User: A leucine in one of the target's loops sits among side chains from both chains of my antibody Fv. The target is a TFIIB-type zinc ribbon-containing protein from Methanomicrobia.

Target sequence: MEEDFSIEPDEKMIKVCPVCGNSDLYYEAGGYMGMVYHCKNCGYIGSLVVEANEEMIKKIKEDYRSEKDKKNE

Starting design: VH: QVQLVQSGAEVKKPGASVKVSCKASGYNFTRLIFNWVRQAPGQGLEWIGWIFALIGRAKYNEKFKGRVTMTRDTSISTAYMELSRLRSDDTAVYYCATFPVSPNNYGQYWGQGTLVTVSS VL: DIQMTQSPSSLSASVGDRVTITCKASQNVFRFLAWFQQKPGKAPKALIYSATNLSSGVPSRFSGSGSGTDFTLTISSLQPEDFATYYCQQSGGQRVTFGQGTKLEIK

Co-folded model of the target and the binder:
Amino acid sequence: MEEDFSIEPDEKMIKVCPVCGNSDLYYEAGGYMGMVYHCKNCGYIGSLVVEANEEMIKKIKEDYRSEKDKKNE
Amino acid sequence: QVQLVQSGAEVKKPGASVKVSCKASGYNFTRLIFNWVRQAPGQGLEWIGWIFALIGRAKYNEKFKGRVTMTRDTSISTAYMELSRLRSDDTAVYYCATFPVSPNNYGQYWGQGTLVTVSS
Amino acid sequence: DIQMTQSPSSLSASVGDRVTITCKASQNVFRFLAWFQQKPGKAPKALIYSATNLSSGVPSRFSGSGSGTDFTLTISSLQPEDFATYYCQQSGGQRVTFGQGTKLEIK
């Protein structure tokens, strides 16, 4: 297996909104397995969050901005 | 309206692999989550996993214990599900089903299904 | 995983009947519950999302209710095209599960 560059052994992954990539989320707990995530940035409400590194977050944010720009045209 | 078109039926022998494709149109492909679901003859629906098209992150049903891989090719708006080390009880119709990642909730859209038959 | 139990497994009804199908989750799934209709040889079709919202193009005779663990799909006046198998689906966790299905047959 070839590695193109060094991968940090403890690569930082954080939970982000799948719609906008923002990490400003809060939880509404409904038991030990059920969670509702609320994104304070875009208003997403759902059970799905994405664990993402910095590059993935950038991609989600860029894609979200592009979608917003199309709607404002 | 998201439209999903899947690859055609396949006949496989035990031990082989199958890769089913799901081509999406009518929405921004990168904003889609693809569920893969199967249905054995006369049985109910069984979730296999999902993939987020934009970043390629996936979550799999533990039942498939490293036999499933989900990928996508954004240049042709296509999601893939590959199931390896096939057994006769993997015979089923395989569906892709997608929903937009959006604050404005859209319903789920389903492909037409792909019959995979595993027989000796 | 969150278990989804549908009731009944099958039922027979006549055109014009009011039909209810229930779905019980083993844990709180909030409103993250969907209902699907499937006819033989066809892909499932979305009926209800977020427990109570009609999917686009679905007739108003279909309605969903419930939250948390107990959910109901109601068909207020059964039509000939409604004979099918119905599934609930939860997405309240990072993993998806389906109920076992309810087959609705003509009496």

Advisor: That is the target's L48, numbering sequentially along each chain rather than by an antibody scheme. Heavy-chain I33 and W50 and light-chain Q94 touch it. Every structure and binding outcome here is computed, not measured.

User: The first trial is heavy-chain F52->L + light-chain Q94->S. F52 rests against target P18, V50 and I60, while Q94 touches L48 and hydrogen-bonds to the S47 backbone. What happens?

Advisor: The pair is predicted to impair binding severely, and no reliable pose emerges. Shorter side chains may leave gaps, though neither change can be blamed individually.

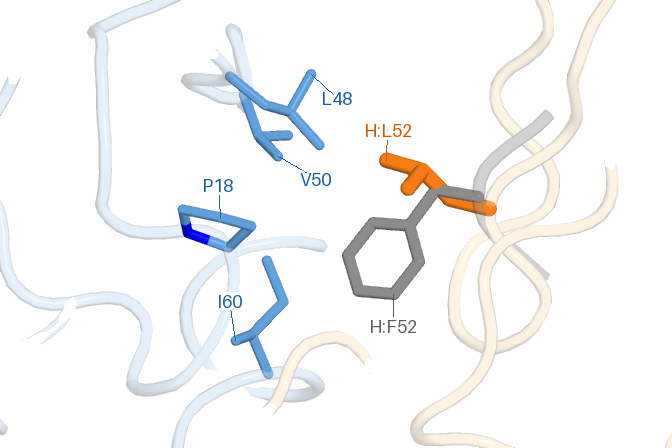
Heavy-chain F52->L beside target P18, L48, V50 and I60, with the old side chain gray, the new orange and the target blue. These views use one predicted model apiece and draw its polar contacts as dashes; the text counts only contacts that most of the models share.

User: What about heavy-chain N28->T + S102->T + light-chain G92->S? N28 hydrogen-bonds to target E67, S102 grazes V19, and G92 grazes G34, M35 and S47.

Advisor: Together they are predicted to be harmless but no help, so they are dropped. T28 loses the hydrogen bond and the other two remain peripheral, suggesting that bond is dispensable.

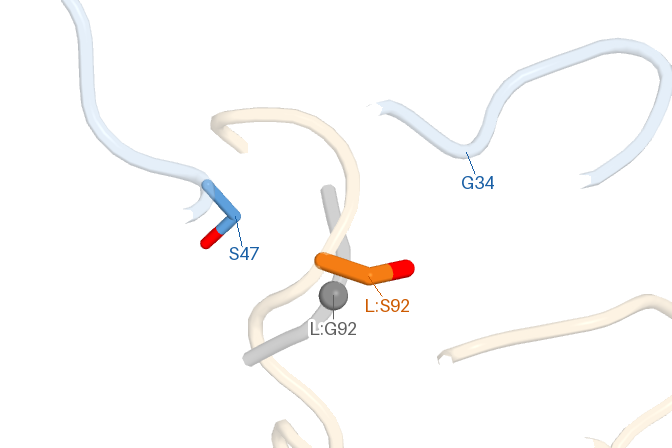
Light-chain G92->S near target G34 and S47.

User: And heavy-chain R57->K? The arginine lies against target M56 and hydrogen-bonds to the E51 backbone.

Advisor: It comes out level in the prediction and is not kept. Lysine, also long and positive, preserves the hydrogen bond, though not the M56 contact.

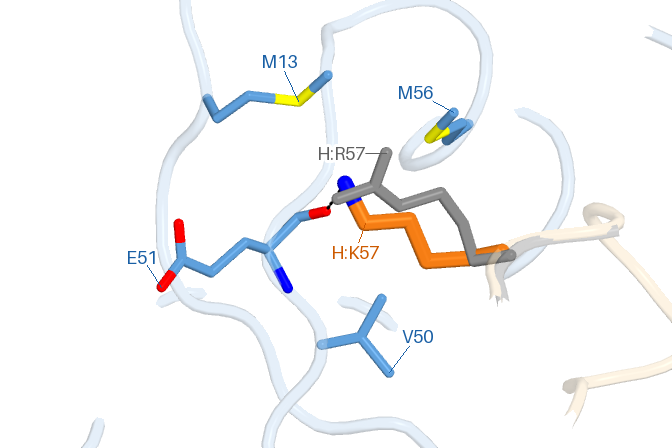
Heavy-chain R57->K near target V50, E51 and M56.

User: Next is heavy-chain T30->R + I55->W. T30 hydrogen-bonds to target D63, and I55 nestles against M56 and I60.

Advisor: This is a far poorer predicted binder, with no dependable placement on the target. Both replacements are bulkier, so either might crowd the target's helix.

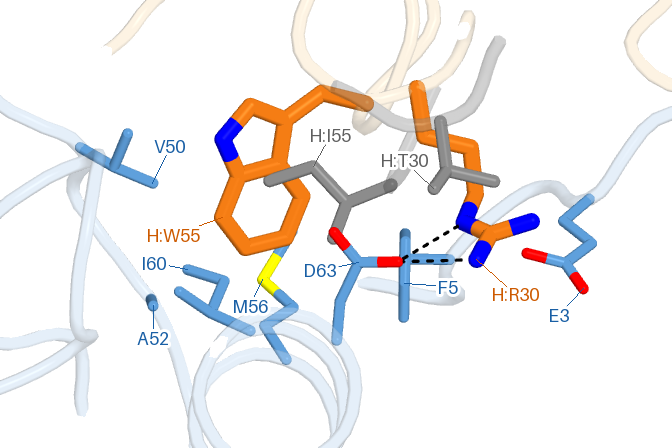
Heavy-chain T30->R + I55->W near target M56, I60 and D63.

User: How does heavy-chain R31->W fare? R31 forms a salt bridge with target D63, hydrogen-bonds to the V19 backbone, and touches V19 and E67.

Advisor: It is predicted to be harmful. Tryptophan hydrogen-bonds to D63 and touches E67, but gives up the salt bridge and V19. Heavy-chain N28 and T30 also lose their hydrogen bonds. This acidic stretch probably prefers a flexible, positive side chain.

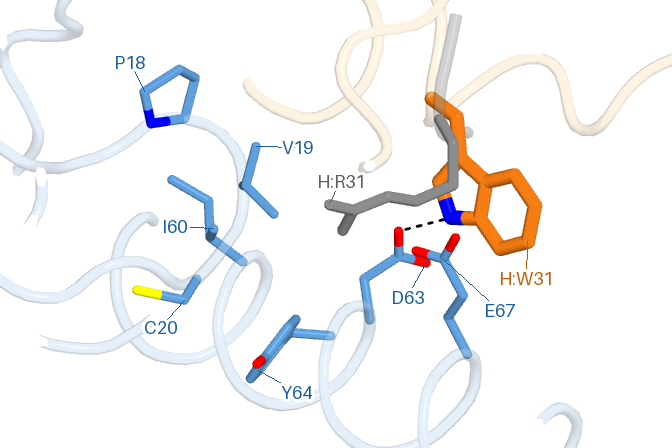
Heavy-chain R31->W near target V19, D63 and E67.

User: Consider heavy-chain F52->V + V101->E + light-chain F30->S. F52 meets target P18, V50 and I60, V101 meets P18 and V19, and F30 covers E28, A29, G30, M35 and V36.

Advisor: The variant comes out far behind in the prediction, without a trustworthy pose. Losing aromatic rings or placing a charge against nonpolar residues could explain it, but the effects cannot be separated.

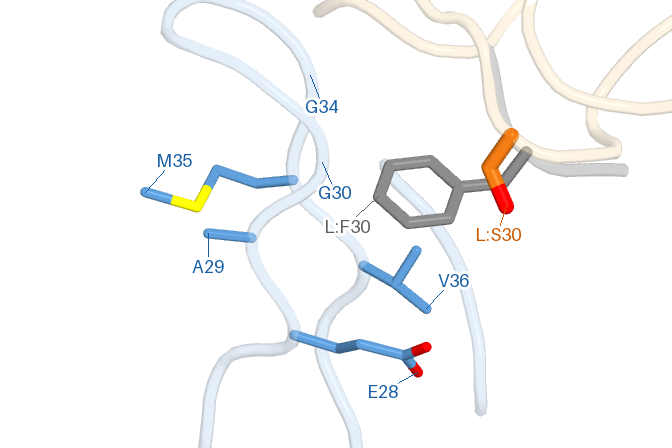
Light-chain F30->S, laid onto the earlier design's pose, near target E28, A29, G30, M35 and V36.

User: What about heavy-chain R57->L, replacing the arginine at target M56 and the E51 backbone?

Advisor: Leucine is predicted to improve binding, and this becomes the working design. It leans on target V50, which may suit a nonpolar neighbor. The hydrogen bond and some packing elsewhere disappear, so contacts explain the gain only partly.

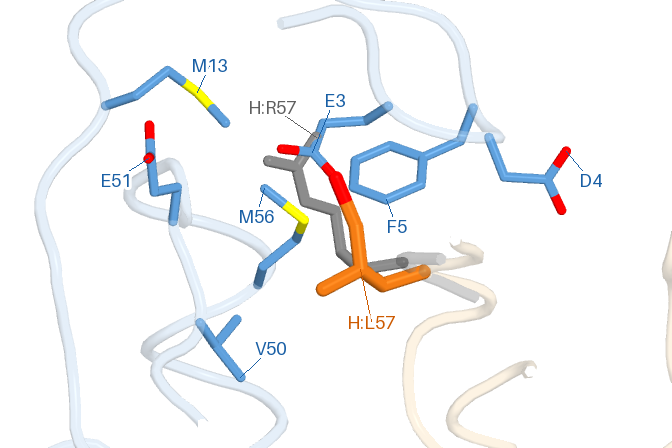
Heavy-chain R57->L near target V50, E51 and M56.

User: Now light-chain F32->Q + G93->W. F32 lies over target V36, G46 and S47, and G93 just brushes S47.

Advisor: The result is inferior by the score, so the working design stands. Q32 hydrogen-bonds to S47 but leaves V36 and G46, while W93 only skims M35. Light-chain Q94 shifts its hydrogen bond from target S47 to V49. Lost aromatic cover is one plausible cause.

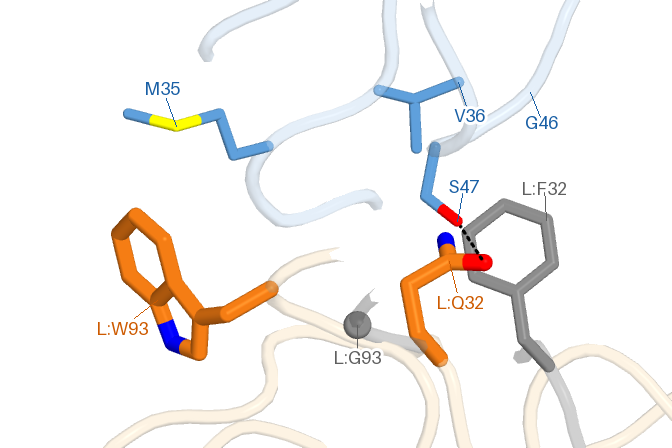
Light-chain F32->Q + G93->W near target M35, V36, G46 and S47.

User: And heavy-chain T30->N + P103->K? T30 hydrogen-bonds to target D63, and P103 touches V19.

Advisor: This is a better predicted binder, and both changes carry forward. N30 only brushes D63, K103 reaches target C42, and heavy-chain R31 gains a hydrogen bond to the P18 backbone. Lysine's reach may help, although it is not tested alone.

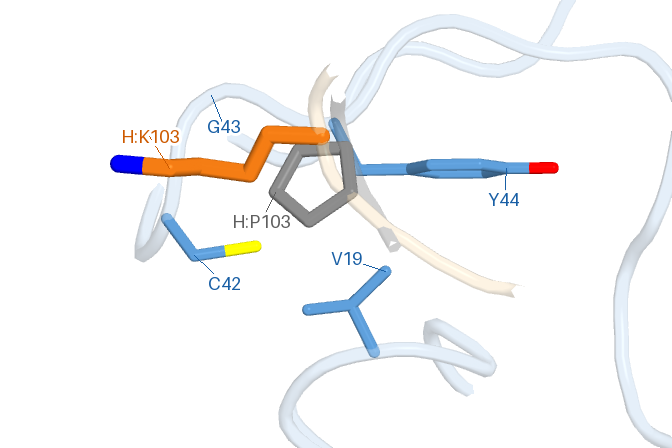
Heavy-chain P103->K near target V19, C42 and Y44.

User: What of light-chain F30->S + G93->M? F30 now covers target E28, G30, M35 and V36, while G93 grazes M33 and S47.

Advisor: Predicted binding is about unchanged, and neither is kept. S30 makes only glancing contacts and M93 no consistent ones. Light-chain N28 picks up target M33, and light-chain Q94 picks up L48, perhaps compensating. Despite its broad contact, the ring seems dispensable here.

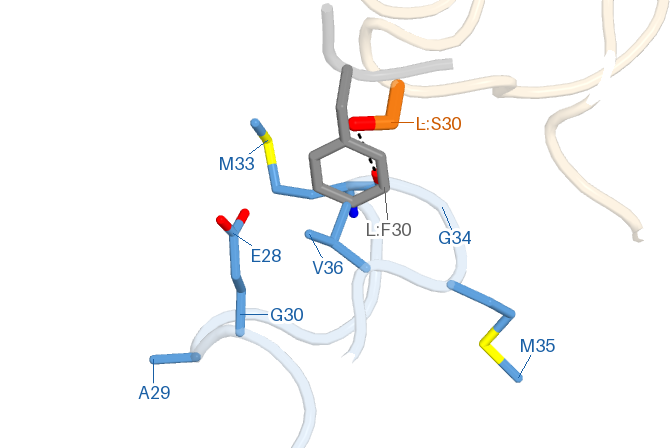
Light-chain F30->S near target E28, G30, M33, M35 and V36.

User: Then comes heavy-chain N28->Y + I33->L + L57->K. N28 hydrogen-bonds to target E67, while I33 and L57 now only skim L48 and V50, respectively.

Advisor: The combination comes out ahead in the prediction and becomes the working design. Y28 lies against target D63 and hydrogen-bonds to it, L33 settles against L48, and K57 touches F5 and M56 while bonding to the E51 backbone. Heavy-chain K103 adds target Y44 and a bond to the C42 backbone. Closer overall fit is the likely reason. Lysine at 57 alone only matched arginine, so it cannot simply take the credit.

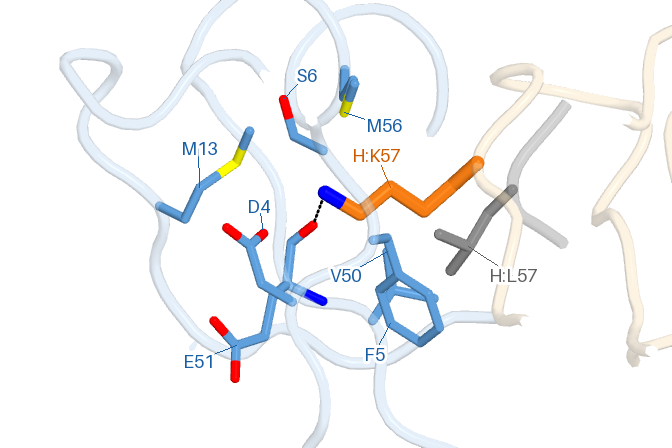
Heavy-chain L57->K near target F5, E51 and M56.

User: What does heavy-chain F52->Y do? The ring currently rests on target V50.

Advisor: It is equivalent by the score, so phenylalanine stays. Tyrosine keeps V50, touches P18 and hydrogen-bonds to its backbone. The hydroxyl may merely trade a bond to water for one to the target.

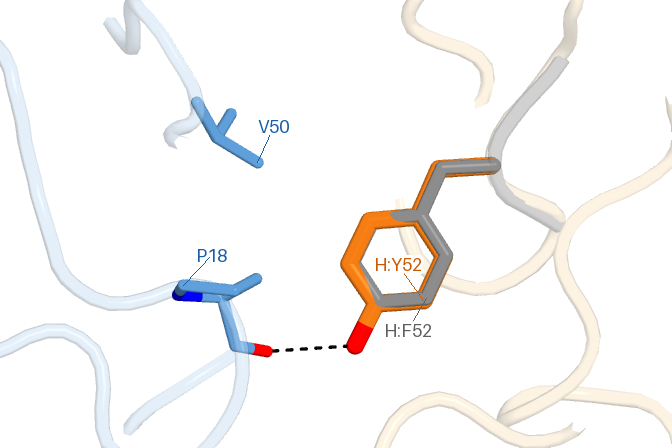
Heavy-chain F52->Y beside target P18 and V50.

User: How about heavy-chain L33->A + K57->S + light-chain Q27->V? L33 touches target L48, and K57 meets F5, M56 and the E51 backbone. Q27 lies along Y32 and M33, hydrogen-bonding to their backbone.

Advisor: These are predicted to impair binding and are dropped. A33 loses L48, S57 hardly reaches V50 and E51, and V27 touches G31 and Y32 without hydrogen bonds. The shorter side chains probably lack reach, though their shares of the loss are unknown.

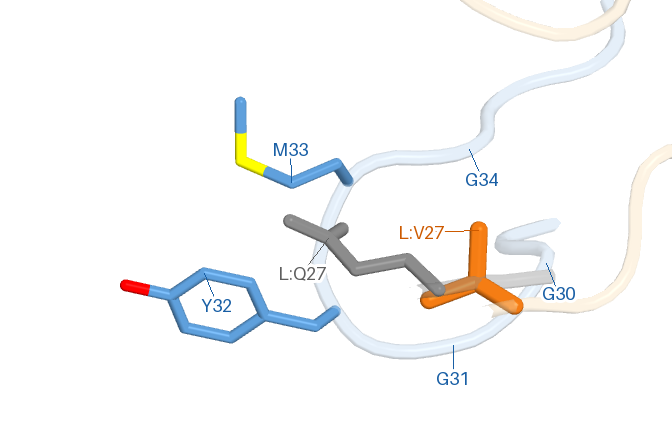
Light-chain Q27->V near target G31, Y32 and M33.

User: And heavy-chain Y28->N + K57->R + K103->P? Y28 bonds to target D63, K57 meets F5, M56 and E51, and K103 meets C42 and Y44.

Advisor: Restoring these starting residues gives a poorer predicted binder. N28 returns to target E67, R57 keeps only M56, and P103 returns to V19. The lysines' backbone bonds and the tyrosine's contact vanish together, suggesting they help as a group.

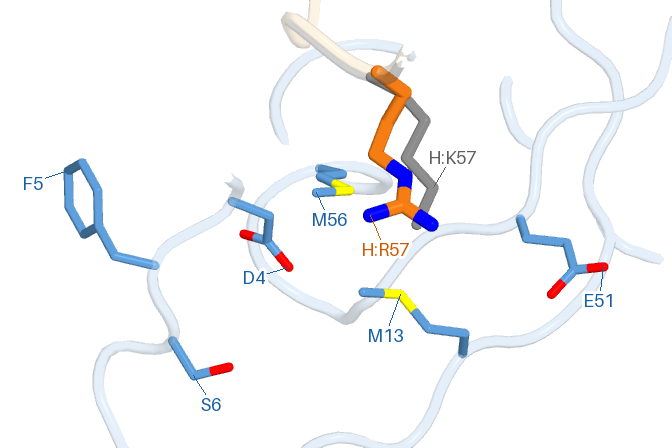
Heavy-chain K57->R near target F5, E51 and M56.

User: What about heavy-chain L54->Q + light-chain R31->W + G92->L? L54 sits against target I60 and D63, light-chain R31 grazes I45, and G92 shares a backbone hydrogen bond with M35.

Advisor: The set is predicted to be harmful and is not kept. Q54 hydrogen-bonds to target D63, W31 covers V36 and I45, and L92 touches G34 and M35. However, the M35 backbone bond disappears, and heavy-chain R31 moves its salt bridge from D63 to E67. Those disruptions may outweigh the added packing.

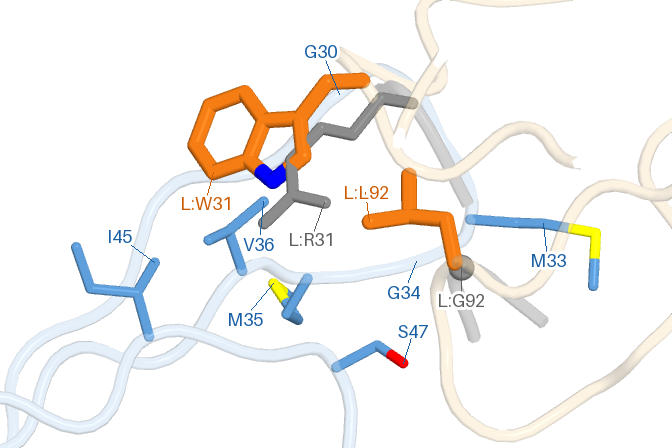
Light-chain R31->W + G92->L near target G34, M35, V36 and I45.

User: Which design is best overall, and what does this target want?

Advisor: The working design, carrying heavy-chain N28->Y + T30->N + I33->L + R57->K + P103->K, is a far better predicted binder than the start, with a confidently modelled interface.

Final design: VH: QVQLVQSGAEVKKPGASVKVSCKASGYYFNRLLFNWVRQAPGQGLEWIGWIFALIGKAKYNEKFKGRVTMTRDTSISTAYMELSRLRSDDTAVYYCATFPVSKNNYGQYWGQGTLVTVSS VL: DIQMTQSPSSLSASVGDRVTITCKASQNVFRFLAWFQQKPGKAPKALIYSATNLSSGVPSRFSGSGSGTDFTLTISSLQPEDFATYYCQQSGGQRVTFGQGTKLEIK

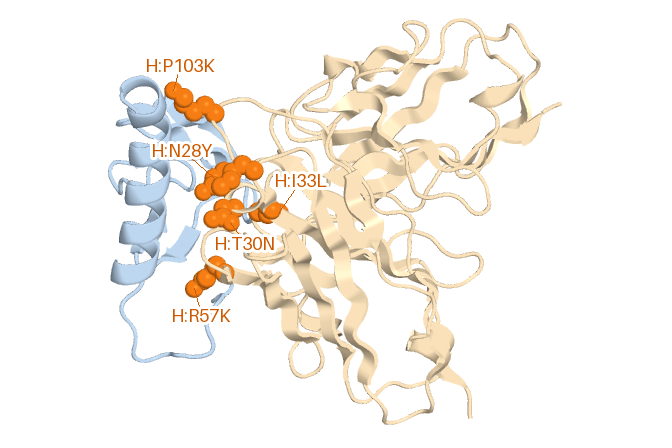
The final complex, with the target pale blue, the binder pale orange and side chains differing from the start as orange spheres.

The predictions favor nonpolar heavy-chain side chains over the target's nonpolar patches: L33, W50 and V101 at L48, an aromatic residue at 52 against V50, and L54 and I55 along the helix at I60. They favor positive heavy-chain R31 at target D63, with Y28 alongside and K103 reaching C42 and Y44. Heavy-chain 57 accommodates leucine or lysine, depending on context.

On the light chain, they favor keeping F32 over target V36 to S47, polar Q27 at the Y32 and M33 backbone, and a small residue at 92 beside M35. Light-chain F30 appears more negotiable.

The predictions argue against tryptophan at heavy-chain 31. With less certainty, since these changes come in groups, they also discourage shrinking heavy-chain 33 or 52, charging heavy-chain 101, or pairing bulky residues at heavy-chain 30 and 55.